This site on an Actinomycetes uridine kinase posed a problem of mixed chemistry. A binder had to cover a helical face of leucines and alanines while also satisfying the exposed backbone and polar side chains of a neighboring helix end, strand and loops. The binder was a nanobody, numbered here sequentially along its chain, as is the target. All structures and binding outcomes below came from computation, and none was measured.

Target sequence: MEHPHRVVLLAGPSGSGKSYIAQQTGLPVLCLDDFYKDGDDPTLPQRNGQVDWESPQSWDALTAVETIARLARDGRADVPVYAIGADRRVATRPFDVDGSPLFVAEGIFAAEIVEECRRRGLLAGAYALRRPRGATFLRRLARDLAEQRKAPRVLVRRGVALLRAEPAVLRRQMGLGAEAARAREVLRRVAGLLAGHPHG

Starting nanobody: EVQLVESGGGVVQPGGSLRLSCAASGSSIIFYLLAWYRQAPGKQRELVALILRDGTSDSADSVKGRFTISRVNAKDTVYLQMNSLRPEDTALYYCYMRRSYNGRVLHYWGQGTLVTVSS

This is the structural model for those sequences.
């Protein structure tokens, strides 16, 4: 199974810096958050009469894996564009990884597809990004708040909830096959993979 | 128009050192993965070293410990420091940079600079 392109899956709790770290690789980056189910999908999980968007059942793992498989085989695919405010797919756009032996797919549900991507020979590596400690975490949270369009009180409440949930999120992602790693470790592994080292 | 121009190649004795430079024009290098490749006569082009946007780098096993890639974003320049050169390092050395933007891949090659290591 020699796909010309393979995926690095980057999971981790919300606020851990997945998107920033993925961008630092210089590789093509697929945003897995674009693979949420449409808000009127009858298979959406419910909690207290509301859609549970934090459940993996709210996310379309099958379409994500098929998109990754097309990218691994062909170097390009049409990928969805999901509008959070509309809770639905609003467009597609071309996504091209041609000329890169690796691409990154990042999102809070990335670990959910580790085993399927491994089974199909698509996987180059899978990491669960640990939050940096102390001031670095606060700096990244402040940057995310500055880039968000939501009210500051909502973002502060989410930040606190994310801190409380991190151990459980990491345990789940590791149990699904992702390796816990900090940012520098992930970047070293990606550079090693690109340099031809089998494990990074 | 984006261009990569290599310099610093030449003839050197075994055990010697050489520093290659690659100057980018028409674009900043700050958003790019940068790399050096080489192609010896009768062989396929091979990766020598790479450096990510954040400065994390690695090199091929054949040159590890001897060659060091670096980048100076303010000068739009990438370097390859080659130490302890061997005759098998003789090749045409190419500068390469790539990025992804809006689902598109942008990549560029230099024209190459020749390095000859001869006793």
């Amino acid at each position: 199974m020699e796909h010309p392109h393979r995926v690095v899956l980057l999971a981790g709790p919300s606020g851990s810096g997945k998107s920033y770290i993925a961008q630092q690789t210089g590789l093509p980056v697929l945003c897995l958050d674009d693979f949420y189910k449409d808000g009127d999908d009858p298979t959406l999980p419910q909690r207290n009469g509301q859609v549970d968007w934090e459940s993996p059942q709210s996310w379309d793992a099958l379409t994500a894996v098929e998109t990754i498989a097309r990218l691994a085989r062909d170097g390009r695919a049409d990928v969805p564009v999901y509008a959070i405010g509309a809770d639905r797919r609003v467009a597609t756009r071309p996504f091209d990884v041609d000329g890169s032996p690796l691409f990154v797919a990042e999102g809070i549900f990335a670990a959910e597809i580790v085993e399927e991507c491994r089974r199909r020979g698509l996987l180059a590596g899978a990491y669960a990004l640990r939050r940096p400690r102390g001031a670095t975490f606060l700096r990244r949270l402040a940057r995310d708040l500055a880039e968000q369009r939501k009210a500051p009180r909502v973002l502060v409440r989410r930040g606190v909830a994310l801190l409380r949930a991190e151990p459980a999120v990491l345990r789940r992602q590791m149990g699904l096959g992702a390796e816990a790693a900090r940012a520098r470790e992930v970047l070293r592994r990606v550079a090693g993979l690109l340099a031809g080292h089998p494990h990074g | 128009e984006v261009q990569l121009v290599e310099s610093g190649g030449g003839v050197v004795q075994p055990g010697g050192s050489l520093r290659l430079s690659c100057a980018a024009s028409g674009s900043s290098i700050i958003f790019y993965l940068l790399a050096w490749y080489r192609q010896a006569p009768g062989k396929q082009r091979e990766l020598v070293a790479l450096i990510l946007r954040d400065g994390t780098s690695d090199s091929a096993d054949s040159v590890k410990g001897r060659f060091t890639i670096s980048r100076v974003n303010a000068k739009d320049t990438v370097y390859l420091q080659m130490n302890s050169l061997r005759p098998e390092d003789t090749a045409l050395y190419y500068c390469y940079m790539r990025r992804s933007y809006n689902g598109r891949v942008l990549h560029y090659w230099g024209q190459g600079t020749l390095v000859t290591v001869s006793s």

Each variant was built from, and compared with, the best design so far, called the incumbent.

## Variant 1: positions 50 and 58

The nanobody received isoleucine in place of Leu50 and proline in place of Asp58, both in CDR2. Leu50 had rested on the target's Ala191, Leu194 and Ala195, and Asp58 on Ala191, Gly192 and Ala195. The variant ranked far lower, with no reliable bound pose. Branching near the backbone or proline's rigid ring may have spoiled the fit against this helix.

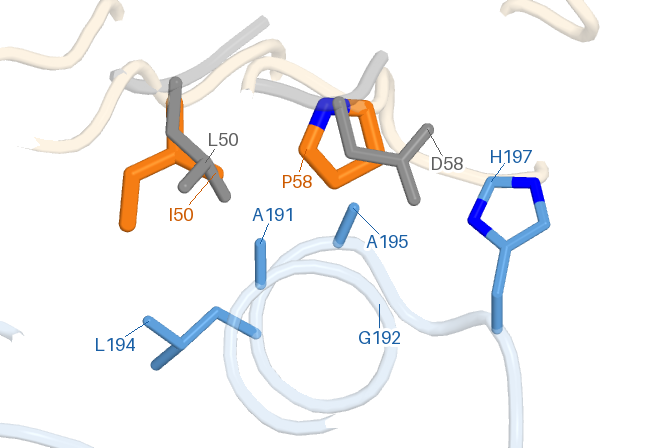
Ile50 and Pro58 near the target's Ala191, Leu194 and Ala195, with old side chains gray, new ones orange and target residues blue. The close-ups each come from a single predicted structure, whose polar contacts are dashed; the text counts only contacts that most of the models share.

## Variant 2: position 54

CDR2 took serine in place of Asp54, which had only grazed the target's Gln24 and Leu187. Predicted binding was far better, and this became the incumbent. Ser54 packed against both residues and made a backbone-to-backbone hydrogen bond with Gln24. A small, neutral side chain probably let the loop settle closer without pressing a charge against leucine.

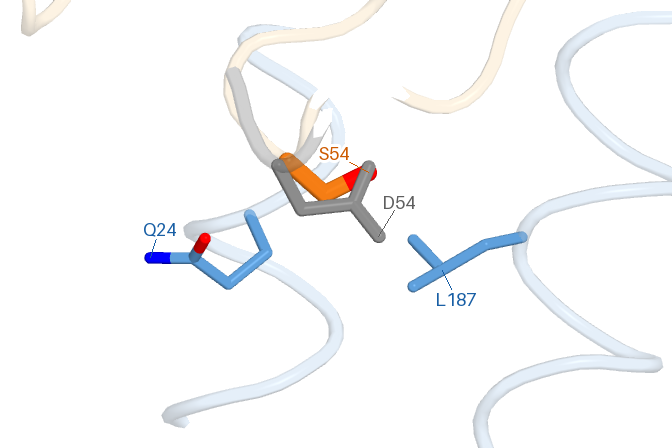
Serine in place of Asp54, beside the target's Gln24 and Leu187.

## Variant 3: position 56

This variant carried isoleucine in place of Thr56, a CDR2 residue lying on the target's Leu187. It ranked about level with the incumbent and was not kept. Ile56 reached the target's Arg184 and Arg188 as well as Leu187, but the binder's Ser54 lost its packing and its hydrogen bond. Gain and loss may have cancelled.

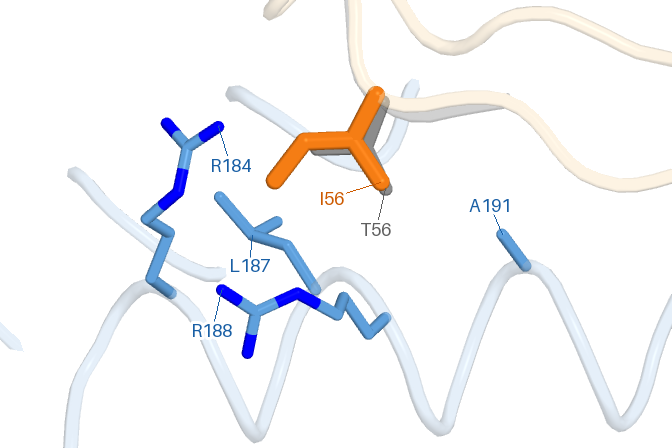
Isoleucine in place of Thr56, with the target's Arg184, Leu187 and Arg188.

## Variant 4: positions 33 and 50

The substitutions were threonine in place of Leu33, which touched the target's Gly26 from CDR1, and tyrosine in place of Leu50, on the alanine-rich helix. The calculation strongly disfavored the pair and found no convincing complex. Tyrosine may have been too large for that close contact, although the loss of Leu33 could also have mattered.

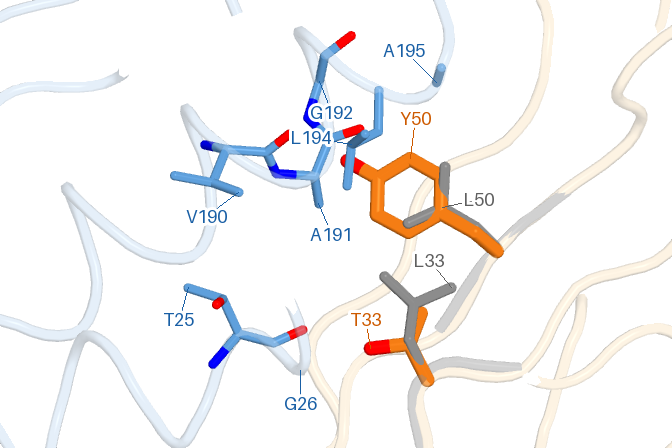
Tyr50 and Thr33 laid onto the incumbent's pose, near the target's Gly26, Ala191 and Leu194.

## Variant 5: positions 50 and 98

Tyrosine in place of Leu50 was next combined with threonine in place of Arg98. That CDR3 arginine had packed on the target's Ser100 and hydrogen-bonded to the backbone of its Gly99. The result was far inferior by the score, without a dependable pose. Tyr50 was the common suspect in this variant and the previous one, but threonine was probably also too short to keep arginine's contacts.

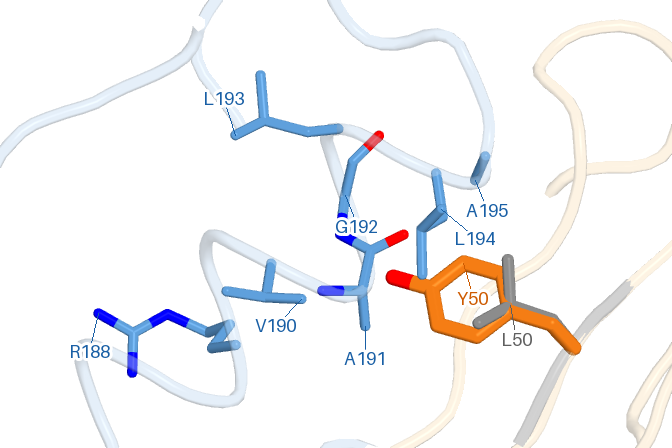
Tyr50 superimposed on the incumbent's pose, facing the target's Ala191, Leu194 and Ala195.

## Variant 6: positions 52 and 54

CDR2 received proline in place of both Leu52 and Ser54. Leu52 had bridged the target's Thr25, Leu187 and Ala191, while Ser54 had met Gln24 and Leu187. The substitutions were predicted to be severely damaging, and no trustworthy pose emerged. Proline lacks an amide hydrogen and restricts the backbone, so the pair probably distorted a loop that bonded through its main chain.

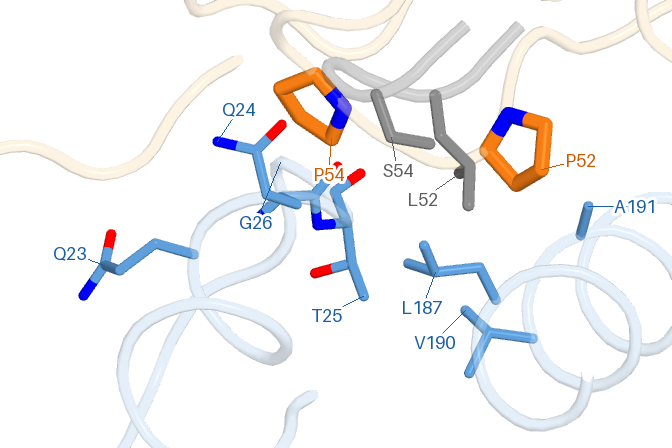
Pro52 and Pro54 laid onto the incumbent's pose, near the target's Gln24, Thr25 and Leu187.

## Variant 7: positions 50 and 100

This variant had valine in place of Leu50, on the helix, and arginine in place of the binder's Ser100, which lay against the target's Pro28. It ranked lower. Val50 kept the target's Ala191 and Leu194 but no longer reached Ala195. Arg100 left Pro28, packing on the target's Phe95 and hydrogen-bonding to its Asp96 backbone, while the binder's Gly103 lost its own bond to Asp96 and Arg98 its bond to Gly99. Thinner helix packing or the rearranged CDR3 could explain the decline.

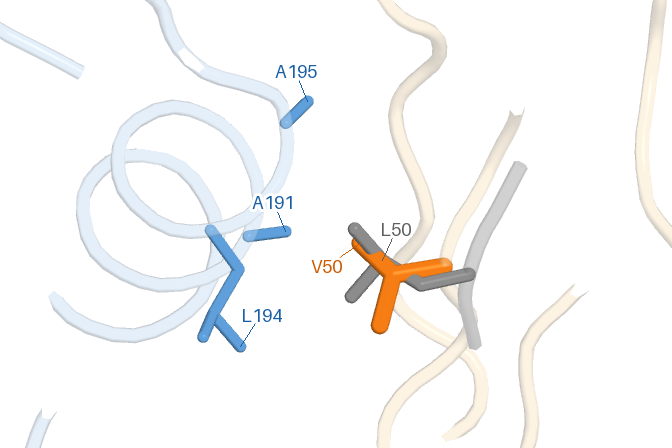
Valine in place of Leu50, with the target's Ala191, Leu194 and Ala195.

## Variant 8: positions 54 and 99

The binder took tyrosine in place of Ser54, next to the target's Gln24 and Leu187, and leucine in place of Arg99, which had only brushed the target's Gly26 from CDR3. It was predicted to bind far worse and could not be placed with confidence. An aromatic ring may have crowded the spot that serine fitted, though the effect of Leu99 was not separated.

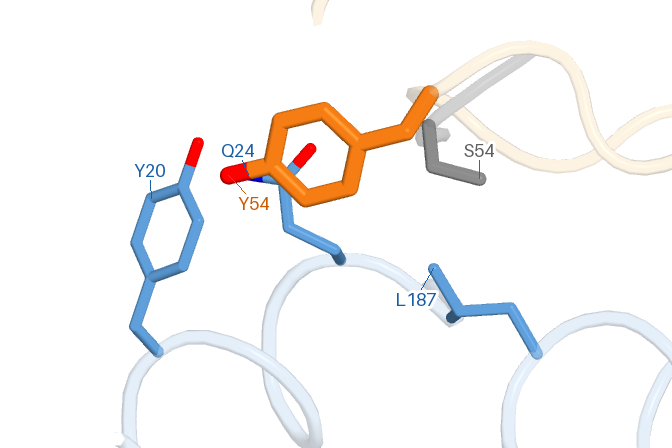
Tyr54 superimposed on the incumbent's pose, among the target's Tyr20, Gln24 and Leu187.

## Variant 9: position 102

The sole substitution was glycine in place of Asn102, a CDR3 residue in faint contact with the target's Arg93 and Pro94. The variant ranked far lower and had no credible pose. Such marginal contacts did not explain the result. A second glycine beside the binder's Gly103 may have left the loop too flexible.

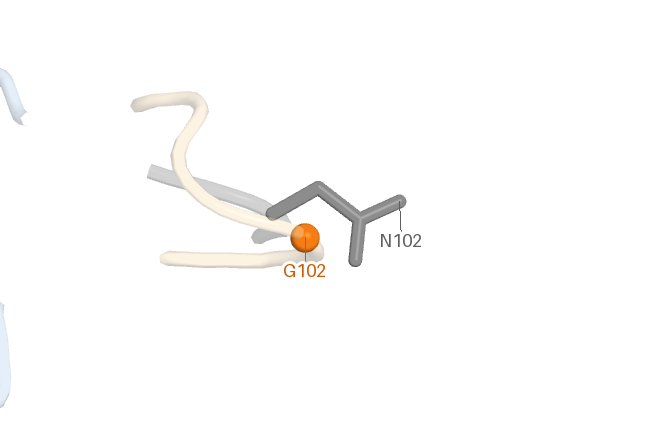
Glycine in place of Asn102, with no target residue close enough to be drawn.

## Variant 10: positions 54 and 98

Aspartate in place of Ser54 restored the starting residue beside the target's Gln24. It came with leucine in place of Arg98, which had contacted the target's Gly99 and Ser100. The combination was heavily disfavored by the calculation, which settled on no clear pose. Undoing the serine substitution probably contributed, so this said little about Leu98 alone.

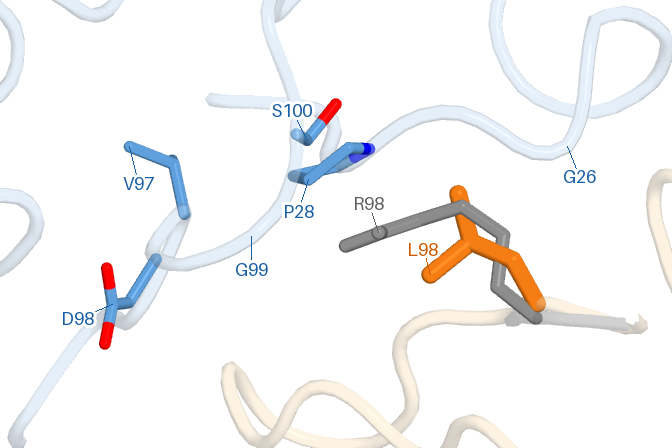
Leu98 laid onto the incumbent's pose, near the target's Pro28, Gly99 and Ser100.

## Variant 11: positions 101 and 107

CDR3 received isoleucine in place of Tyr101 and glutamine in place of His107, neither of which had touched the target consistently. The variant was superior by the score and became the incumbent, carrying Ser54 with it. Ile101 still made no steady contact, and Gln107 only skimmed the target's Asp98 and Gly99. The contacts offered little explanation, though an effect on loop shape was possible.

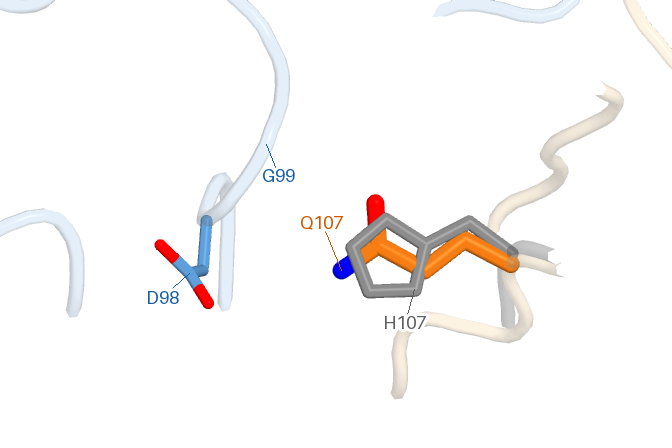
Glutamine in place of His107, beside the target's Asp98 and Gly99.

## Variant 12: position 56

Isoleucine in place of Thr56, which still rested on the target's Leu187, was tried on the new incumbent. This time it was predicted to bind worse. Ile56 again spanned the target's Arg184, Leu187 and Arg188, and Ser54 again lost its hold on Gln24. The binder's Leu33 also left the target's Gly26. In both backgrounds, extra bulk here seemed to pull CDR2 away from its backbone bond.

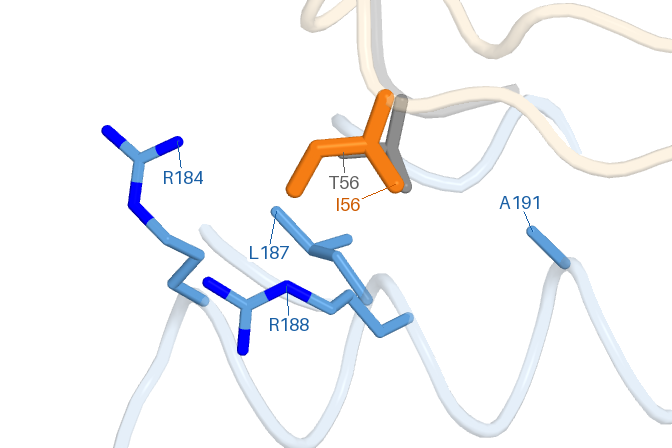
Isoleucine in place of Thr56, against the target's Arg184, Leu187 and Arg188.

## Variant 13: positions 58 and 98

The substitutions were alanine in place of Asp58 and phenylalanine in place of Arg98. In the incumbent, Asp58 lay on the target's Ala191, Gly192 and Ala195 and hydrogen-bonded to His197. Arg98 packed on the target's Pro28 and bonded to its Asp98 backbone. The pair was predicted to be advantageous and was carried forward.

Ala58 touched only Ala191, while Phe98 spread over the target's Pro28, Gly99 and Ser100. The binder's Arg53 gained a backbone bond with the target's Thr25, although Lys64 lost its bond to His197 and Leu33 its contact with Gly26. Removing a charge from the nonpolar helix and laying a ring against proline were both plausible benefits, but neither was tested alone.

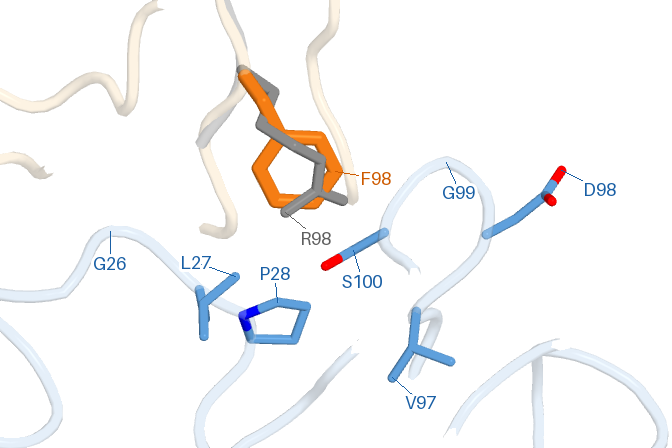
Phenylalanine in place of Arg98, with the target's Pro28, Gly99 and Ser100.

## Variant 14: positions 52 and 103

This variant had serine in place of Leu52, which packed on the target's Thr25, Leu187 and Ala191, and methionine in place of Gly103, whose backbone bonded to the target's Asp96. It ranked far below the incumbent, lacking a reliable pose. Serine probably left a nonpolar gap, and methionine may have obstructed the close approach to the target's strand.

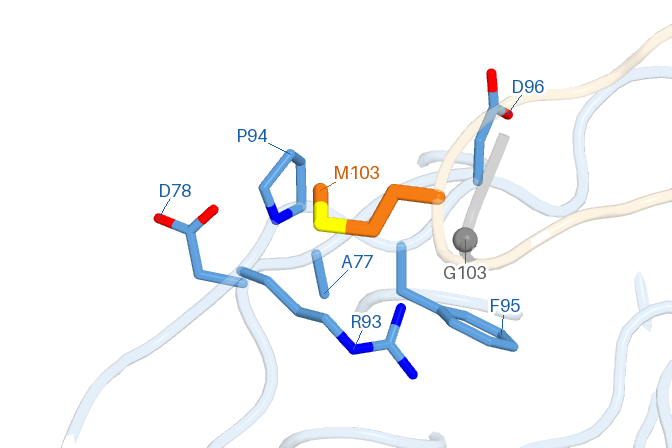
Met103 superimposed on the incumbent's pose, near the target's Pro94, Phe95 and Asp96.

## Variant 15: positions 50 and 54

CDR2 took phenylalanine in place of Leu50, on the target's Ala191, Leu194 and Ala195, and glycine in place of Ser54, at Gln24 and Leu187. Predicted binding was far worse, and no convincing complex formed. The ring may have been too bulky, as suspected for tyrosine, while glycine would have given up serine's packing and loosened the loop.

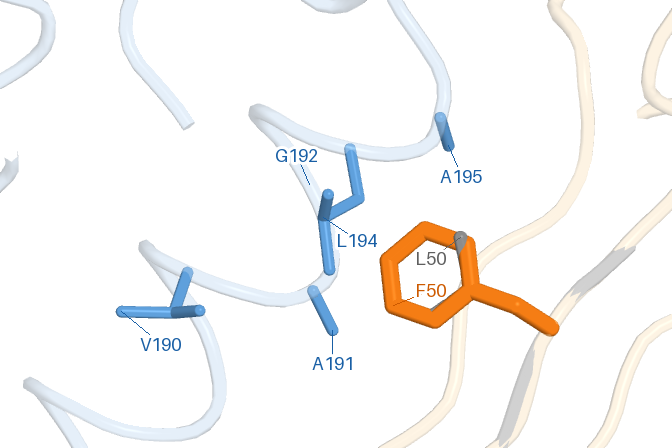
Phe50 laid onto the incumbent's pose, facing the target's Ala191, Leu194 and Ala195.

## What the target asked of a binder

Variant 13 was the best design overall, ranking far higher than the start with a confidently predicted interface. It carried Ser54, Ala58, Phe98, Ile101 and Gln107.

Final nanobody: EVQLVESGGGVVQPGGSLRLSCAASGSSIIFYLLAWYRQAPGKQRELVALILRSGTSASADSVKGRFTISRVNAKDTVYLQMNSLRPEDTALYYCYMFRSINGRVLQYWGQGTLVTVSS

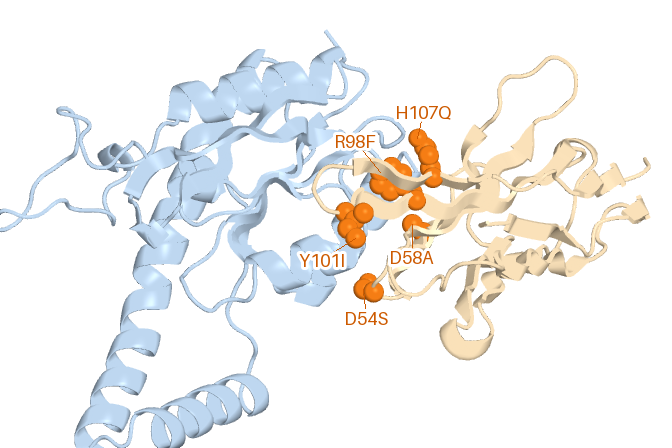
The whole final complex, with the target pale blue, the binder pale orange and the side chains that differ from the start as orange spheres.

The predictions favored keeping the binder's Leu50 and Leu52 against the target helix running from Leu187 to Ala195. Every variant that replaced either ranked lower, though each also carried another substitution. The clearest single gain came from small, neutral serine at binder position 54, which joined Arg53 in backbone bonding to the target's Gln24. Threonine at 56 preserved that arrangement. At the edge of the interface, the binder's Ser59 backbone and Asp61 hydrogen-bonded to the target's His197.

In CDR3, the predictions favored phenylalanine at 98 over the target's Pro28, at least when paired with alanine at 58 on the helix. They also supported keeping Asn102, despite its slight contact, and Gly103, which bonded to the target's Asp96 backbone. Ile101 and Gln107 helped as a pair, for unclear reasons.

On this computed evidence, the things to avoid were aromatic rings at 50, prolines in CDR2, charge or bulk at 54, isoleucine at 56 and glycine at 102. The calculation preferred modest side chains on the helix and loops that kept their backbone hydrogen bonds to the target.